# Editing an antibody against a CopY family regulator

The target is a CopY family transcriptional regulator from an unclassified Streptomyces.

Target sequence: MADRTTGGAGHSRRRGRGALEAEMLGALRQASTPATVGWVQERLGGDLAYTTVMTILTRLHAKGAVVRERVGQSFQWTLISRGAP

Starting antibody Fv, with heavy (HC) and light (LC) chains each numbered sequentially: VH: EVQLQESGPSLVKPSQTLSLTCSVTGDSITNDFWSWIRKFPGNKLEYMGYITFDGGTVYHPSLKSRISITRDTSKNQHYLQLSSVTTEDTATYYCANFLGDYWGEGTLVTVSA VL: DIVLTQSPATLSVTPGDSVSLSCRASQSDDIDIHWYQQKSHESPRLLIKYDSILASGIPSRFSGSGSGTDFTLSINSVETEDFGMYFCQQEYYDFITFGGGTKLEIK

Folding the sequences together gives this model.
Amino acid sequence: MADRTTGGAGHSRRRGRGALEAEMLGALRQASTPATVGWVQERLGGDLAYTTVMTILTRLHAKGAVVRERVGQSFQWTLISRGAP
Amino acid sequence: EVQLQESGPSLVKPSQTLSLTCSVTGDSITNDFWSWIRKFPGNKLEYMGYITFDGGTVYHPSLKSRISITRDTSKNQHYLQLSSVTTEDTATYYCANFLGDYWGEGTLVTVSA
Amino acid sequence: DIVLTQSPATLSVTPGDSVSLSCRASQSDDIDIHWYQQKSHESPRLLIKYDSILASGIPSRFSGSGSGTDFTLSINSVETEDFGMYFCQQEYYDFITFGGGTKLEIK
């Protein structure tokens, strides 16, 4: 099993509390179909590692902000809608 | 109910590789991320790393040159290997799911000549 | 690197007291704080997730709060089964660390 290099939020890309999660939710809001980790990664500029994006999506799922669906050996992610204002 | 059980040797000699197994029942390991954590004498916890749905890994930077977390989905197990151990690696080792809802009972590993 | 400093290192109380345990992060950013209890000869037990959400099966006398770099675990009316170690844990992207712990002991 190949070991993946941990990507990360470098110090030069630090955000305030919750800012990255908000960016991911914004990206998902614009997606026309359930999103892959790779799609989200690219939408955010591509400088976060694949594993980092997956980890944050998993945290958002645990918080009830997104849902996931297994497609093959991976997941696709969609925003949970809380209803319209 | 998800349950986790650590297994492996309780005594390892310095310079050897520590190898532990976490057996998971009650859910498929492809549905979560899985972590290894250790507790040193003196009640200090260290988060060692985790393995993702598709086998990607994230490791604590201080361990990155010595640690390997792997899995076997057909056995529903994940594994810890820590190479080149010293007495400083003596600890109780735990496996857990990523969110920390489920923990194994822990296994004490002593590194001693 | 994010360092979590827990204080006090030891807190001696009588059952029935209400207490607060402190966890301070060295930097403020996109972090989540979780709290764990560990009694002697037991595995860690998740108490509070994402700063303030009570974990499943945890008594309501436990609560979490915090903002910025300062986070608090509160126990309203300590019971005899509450004595033991308490750890905060931070998540920052894919970097996860524990604080040094606070020992809650009987006075």
């Amino acid at each position: 099993m190949a070991d993946r290099t941990t990507g990360g939020a470098g110090h030069s890309r630090r955000r305030g509390r919750g800012a990255l999660e908000a960016e991911m939710l914004g990206a998902l809001r614009q997606a026309s179909t359930p999103a892959t980790v790779g799609w989200v990664q690219e939408r955010l500029g591509g400088d976060l590692a694949y594993t980092t994006v997956m980890t944050i999506l998993t945290r958002l799922h645990a918080k009830g902000a997104v849902v996931r669906e297994r497609v093959g050996q991976s997941f696709q992610w969609t925003l949970i809608s809380r209803g319209a204002p | 109910e998800v349950q986790l059980q650590e297994s492996g040797p309780s005594l390892v000699k310095p310079s050897q590789t520590l190898s532990l197994t976490c057996s998971v029942t009650g859910d498929s390991i492809t549905n979560d991320f899985w972590s290894w954590i250790r507790k040193f004498p003196g009640n200090k916890l260290e988060y060692m790393g985790y393995i993702t749905f598709d086998g990607g890994t994230v490791y604590h930077p201080s361990l990155k040159s010595r640690i390997s977390i792997t899995r076997d989905t057909s056995k529903n197990q994940h594994y810890l290997q820590l190479s080149s151990v010293t007495t400083e690696d003596t600890a109780t080792y735990y496996c857990a799911n990523f969110l920390g809802d489920y923990w194994g009972e822990g296994t004490l590993v002593t590194v001693s000549a | 690197d994010i360092v979590l400093t827990q204080s006090p290192a030891t807190l001696s109380v009588t059952p029935g007291d209400s207490v607060s345990l402190s966890c301070r992060a060295s930097q403020s950013d996109d972090i989540d704080i979780h709290w764990y209890q560990q009694k002697s000869h037991e595995s860690p037990r998740l108490l509070i997730k994402y700063d303030s959400i009570l974990a499943s099966g945890i008594p309501s006398r436990f609560s979490g709060s915090g903002s910025g770099t300062d986070f608090t675990l509160s126990i309203n009316s300590v019971e005899t089964e509450d004595f033991g170690m308490y750890f905060c844990q931070q998540e920052y992207y894919d970097f996860i660390t524990f604080g040094g712990g606070t020992k809650l002991e009987i006075k």

All complexes here are computer models, so every binding outcome is a prediction rather than a measurement.

## 1. What does HC F33Y/F53Y/F98V do?

HC F33 lies against target M54, T55 and T58. HC F53 contacts target M54, R68, F75 and W77, and HC F98 meets target T55.

Prediction: The variant ranks far worse and has no reliable pose, so the starting design remains the template, our running best. Added hydroxyls or the lost ring may spoil the fit, but no single replacement can be blamed.

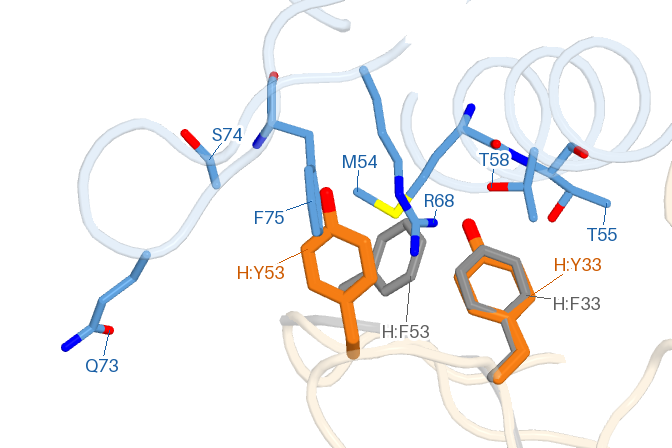
HC F33Y/F53Y is overlaid on the template pose near target M54, T55 and F75, with old side chains gray, new ones orange and target residues blue. The close-ups each come from a single predicted structure, whose polar contacts are dashed; the description keeps to bonds found in a majority of the models.

## 2. How does LC D30I fare?

LC D30 rests on target R17 and G18 and hydrogen-bonds to the target backbone at G18 and A19.

Prediction: It ranks about the same, and the template stays. Isoleucine keeps the packing without the hydrogen bonds, suggesting that those bonds add little net benefit.

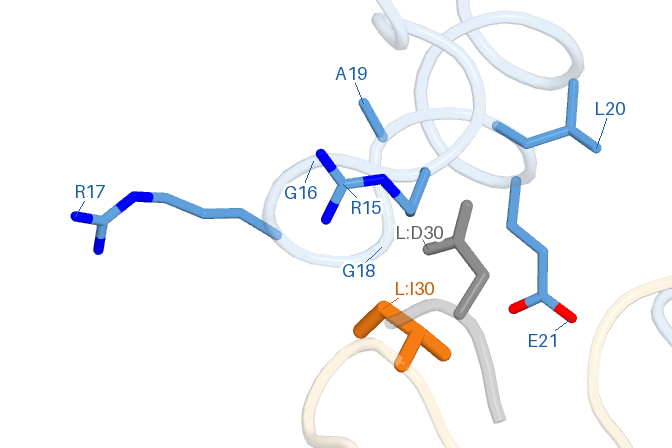
LC D30I is shown beside target R17, G18 and A19.

## 3. What happens with HC F98Q?

The HC F98 ring sits against target T55.

Prediction: This replacement ranks worse and is dropped. Glutamine only grazes T55, so a flexible polar side chain probably covers this helix less well than a broad ring.

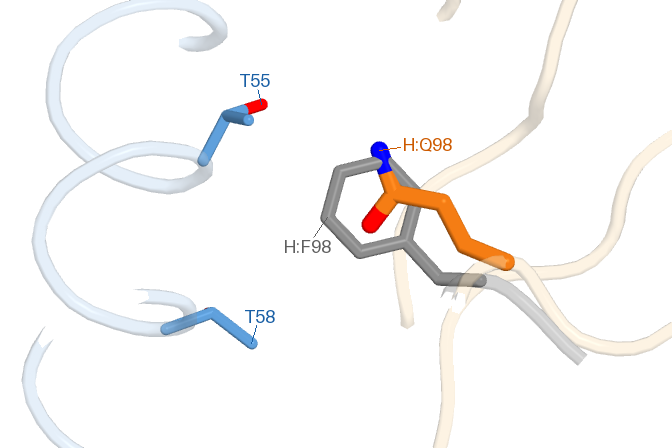
HC F98Q appears with target T55 and T58.

## 4. What follows from HC V58T?

HC V58 makes only faint contact with target T51.

Prediction: The design ranks worse, so valine stays. Threonine does gain a hydrogen bond to T51, but that bond may not repay the cost of taking its hydroxyl out of water.

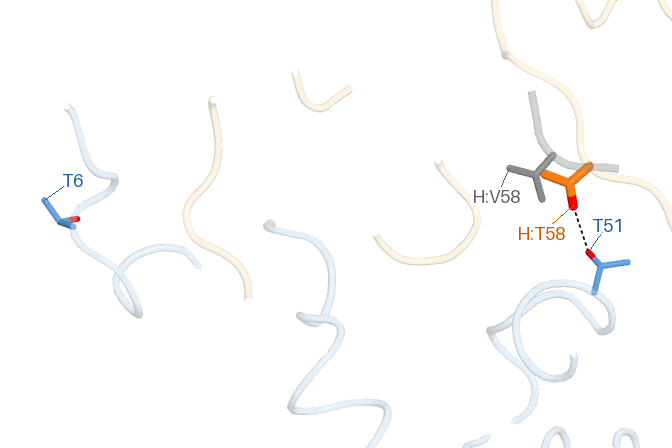
HC V58T is drawn near target T51.

## 5. How does HC G55Y compare?

HC G55 has no lasting contact with the target.

Prediction: The variant ranks roughly level and is not kept. Tyrosine finds no steady partner either. Neighboring HC D54 gains a hydrogen bond to target Y50 and contact with target M54, without evident benefit.

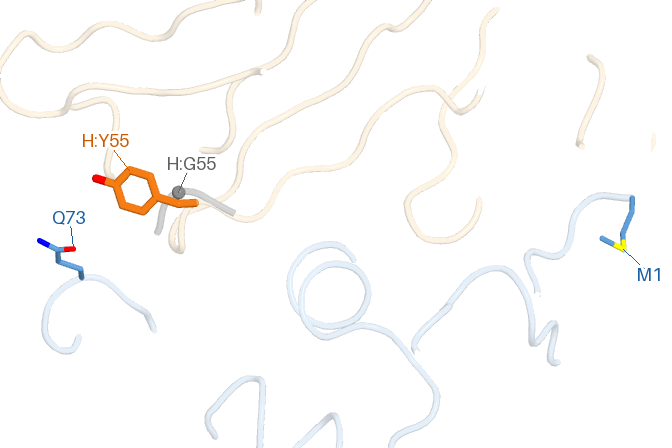
HC G55Y is shown with target M1 and Q73.

## 6. What does HC F33T change?

HC F33 spans M54, T55 and T58 on one target helix.

Prediction: With threonine, the design ranks far worse and is discarded. No dependable pose emerges. A small polar side chain probably cannot fill the ring's space, and this lone replacement marks HC F33 as a likely anchor.

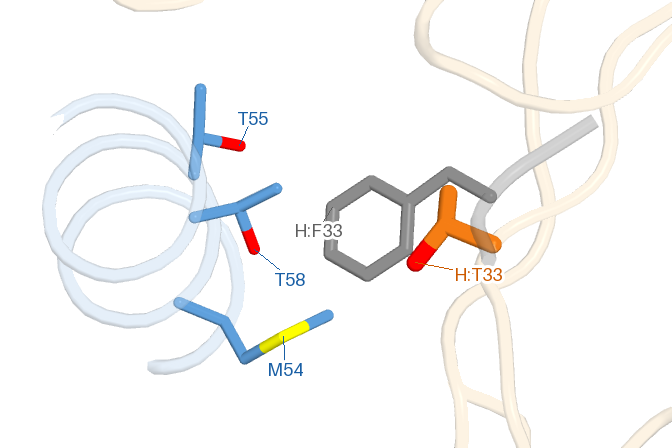
HC F33T appears beside target M54, T55 and T58.

## 7. What is the effect of LC Y93D?

LC Y93 leans on target L20.

Prediction: Aspartate ranks worse, and tyrosine is retained. The new residue's backbone hydrogen-bonds to target R59, but the L20 contact disappears. A short, charged side chain is probably a poor partner for that hydrophobic leucine.

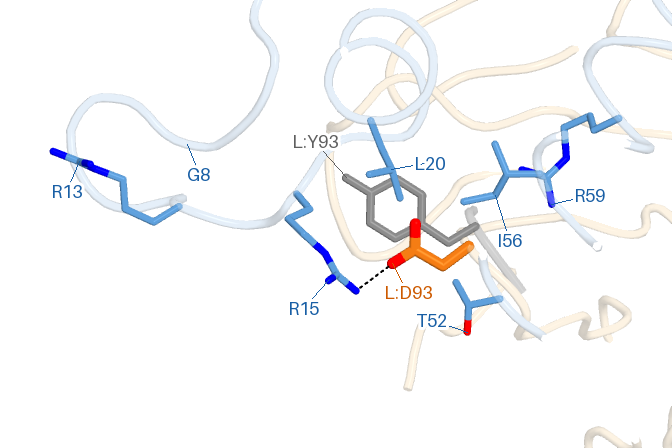
LC Y93D is drawn with target L20, T52 and R59.

## 8. How does HC L99E fare?

HC L99 rests against target A62.

Prediction: The variant ranks better and becomes the template. Glutamate only brushes A62, while LC Y50 now packs against that alanine. An acid may suit the surroundings of target R59 and K63, although no new salt bridge appears to confirm this.

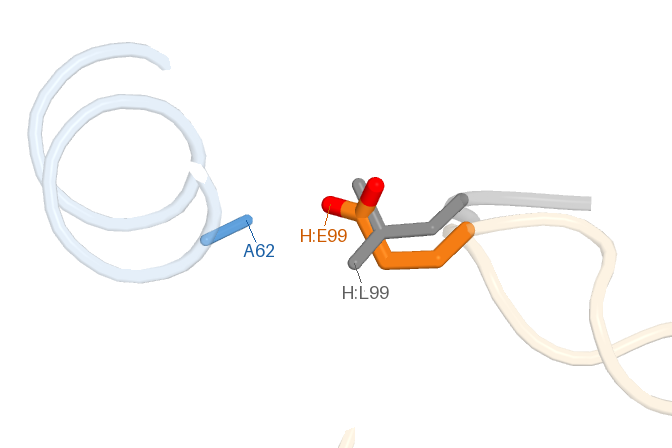
HC L99E is shown next to target A62.

## 9. What does HC G56R do?

HC G56 scarcely reaches target T51.

Prediction: The ranking is essentially unchanged, so the template keeps glycine. Arginine extends to lie against target Y50, but immobilizing such a flexible side chain may offset the gain.

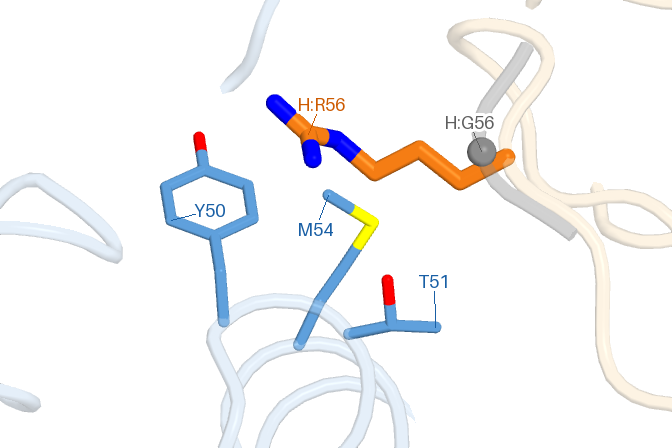
HC G56R appears with target Y50, T51 and M54.

## 10. What happens with LC D94T?

LC D94 both touches and hydrogen-bonds to target T52.

Prediction: Threonine ranks better and joins the template. It keeps the T52 packing and loses the hydrogen bond as the pose shifts. A neutral side chain with a methyl group may be easier to bury here than an acid, though the shift could also contribute.

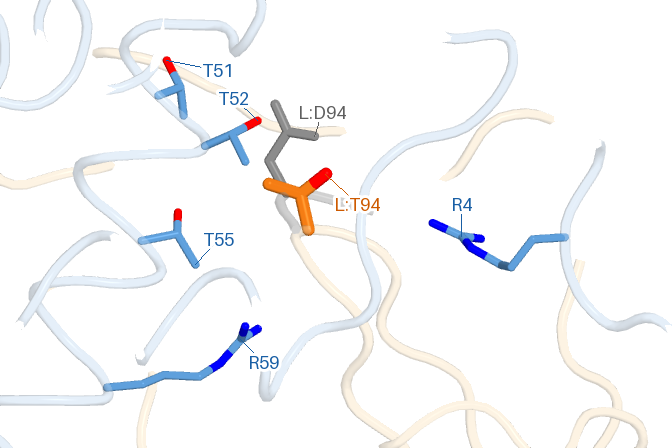
LC D94T is drawn near target T51, T52 and T55.

## 11. What comes of HC F53Y/G56R with LC D32N?

HC F53 contacts target M54, R68, F75 and W77, while HC G56 grazes target T51. LC D32 forms salt bridges with target R17 and K63 but sits near the like-charged target E21.

Prediction: Together they rank better, and all three enter the template. HC Y53 keeps the ring's contacts except R68, HC R56 meets target Y50, and HC D54 gains contact with target M54. LC N32 gives up the salt bridges and only skims the target.

Relief of repulsion from E21 is a plausible contributor. HC G56R made little difference alone on an earlier template, but the credit here cannot be divided.

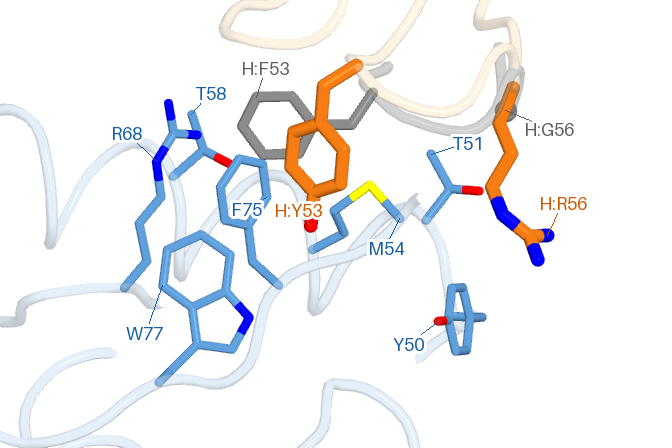
HC F53Y/G56R is shown with target Y50, M54, F75 and W77.

## 12. How does HC D54N compare?

HC D54 lies against target M54.

Prediction: This variant ranks far worse, lacks a trustworthy pose and is dropped. The two side chains are similar in size, so the charge or hydrogen-bonding pattern may matter. The M54 contact alone does not explain so large a loss.

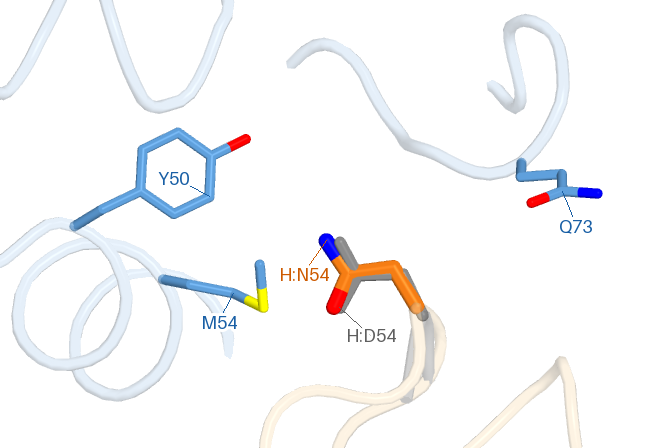
HC D54N is overlaid on the template pose near target Y50, M54 and Q73.

## 13. What does HC F33M with LC D29L/Y50R do?

HC F33 covers target M54, T55 and T58. LC D29 lightly touches target R14, and LC Y50 rests on target R59 and K63.

Prediction: The combination ranks far worse and cannot be placed reliably, so the template stands. Losing the HC F33 ring is a suspect, given trial 6, and LC R50 could repel target R59 and K63. Neither effect is isolated here.

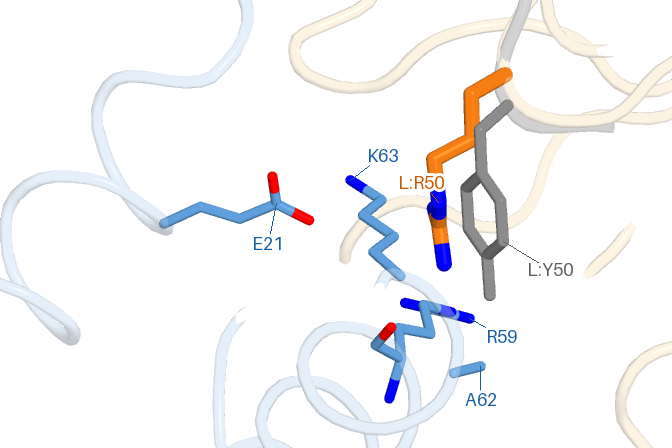
LC Y50R is overlaid on the template pose beside target R59, A62 and K63.

## 14. How does HC Y53V with LC S28Q/E91Q fare?

HC Y53 sits against target M54, F75 and W77. LC S28 grazes target R17, and LC E91 packs against target R59 and forms a salt bridge with it.

Prediction: The set ranks worse and is not kept. HC V53 loses target W77, LC Q91 trades the salt bridge for a hydrogen bond, and LC Q28 stays marginal. HC R56 gains contact with target T51. The missing ring, the missing charge pair or both could explain the decline.

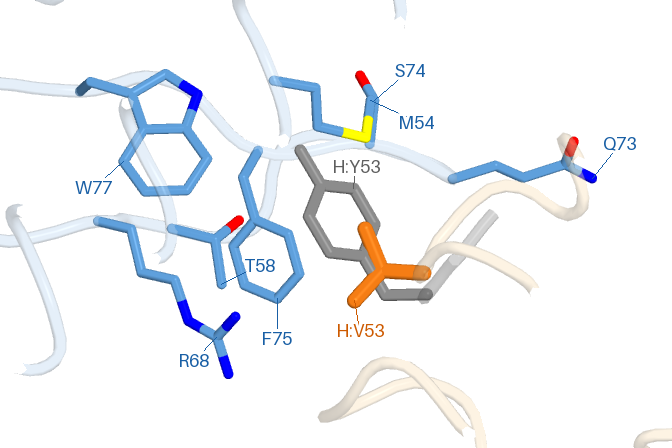
HC Y53V appears with target M54, F75 and W77.

## 15. What does LC D51E change?

LC D51 forms a salt bridge with target R17.

Prediction: Glutamate ranks about the same, leaving the template unchanged. It holds no steady target contact, and LC Y50 loses target R59, while LC D30 gains a hydrogen bond to the backbone of target A19. These changes may cancel, or the bridge may contribute little.

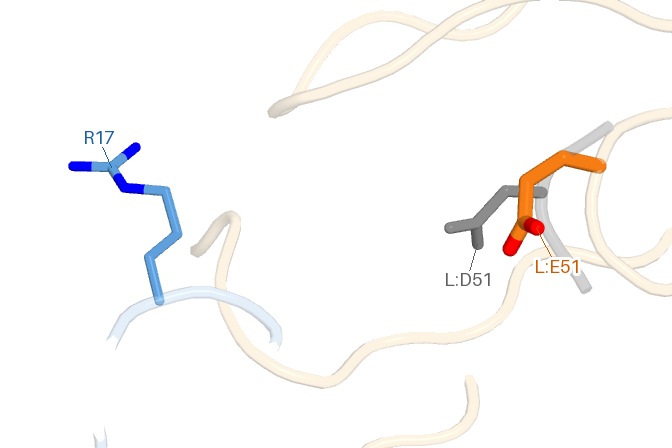
LC D51E is drawn with target R17.

## What does this target want from a binder?

The best design comes from trial 11. It carries HC F53Y/G56R/L99E and LC D32N/D94T, has a confidently modeled interface and ranks far better than the start in predicted binding.

Final sequence: VH: EVQLQESGPSLVKPSQTLSLTCSVTGDSITNDFWSWIRKFPGNKLEYMGYITYDGRTVYHPSLKSRISITRDTSKNQHYLQLSSVTTEDTATYYCANFEGDYWGEGTLVTVSA VL: DIVLTQSPATLSVTPGDSVSLSCRASQSDDINIHWYQQKSHESPRLLIKYDSILASGIPSRFSGSGSGTDFTLSINSVETEDFGMYFCQQEYYTFITFGGGTKLEIK

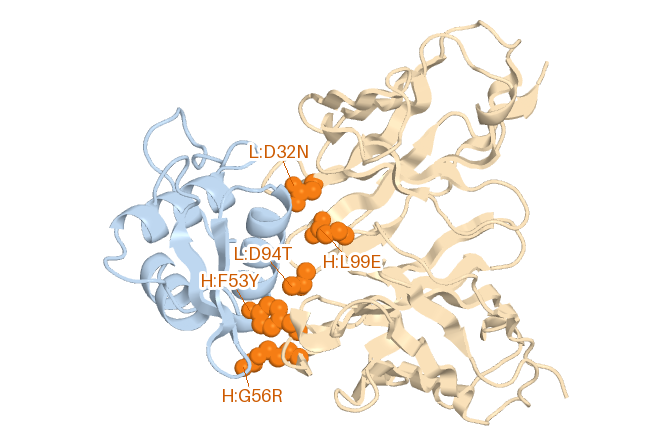
The whole final complex shows the target in pale blue and the binder in pale orange, with side chains changed from the start as orange spheres.

The predictions favor aromatic rings at the heart of the interface: HC F33 on target M54, T55 and T58, HC F98 on target T55 and R59, and LC Y93 on target L20, L48 and T52. A polar, nonaromatic replacement at each ranks worse, most sharply at HC 33. A ring at HC 53 also seems to suit target M54, F75 and W77, although that evidence comes from combined replacements.

Charge preferences are local. The models favor aspartate over asparagine at HC 54 and glutamate over leucine at HC 99, but threonine over aspartate at LC 94. Less certainly, they favor an acid at LC 91, facing target R59, and a neutral residue at LC 32, near target E21.

The predictions argue against removing the central rings or making HC D54 an amide. They also caution against adding contacts for their own sake: neither the hydrogen bond from HC T58 nor the packing from HC R56 improves the ranking alone.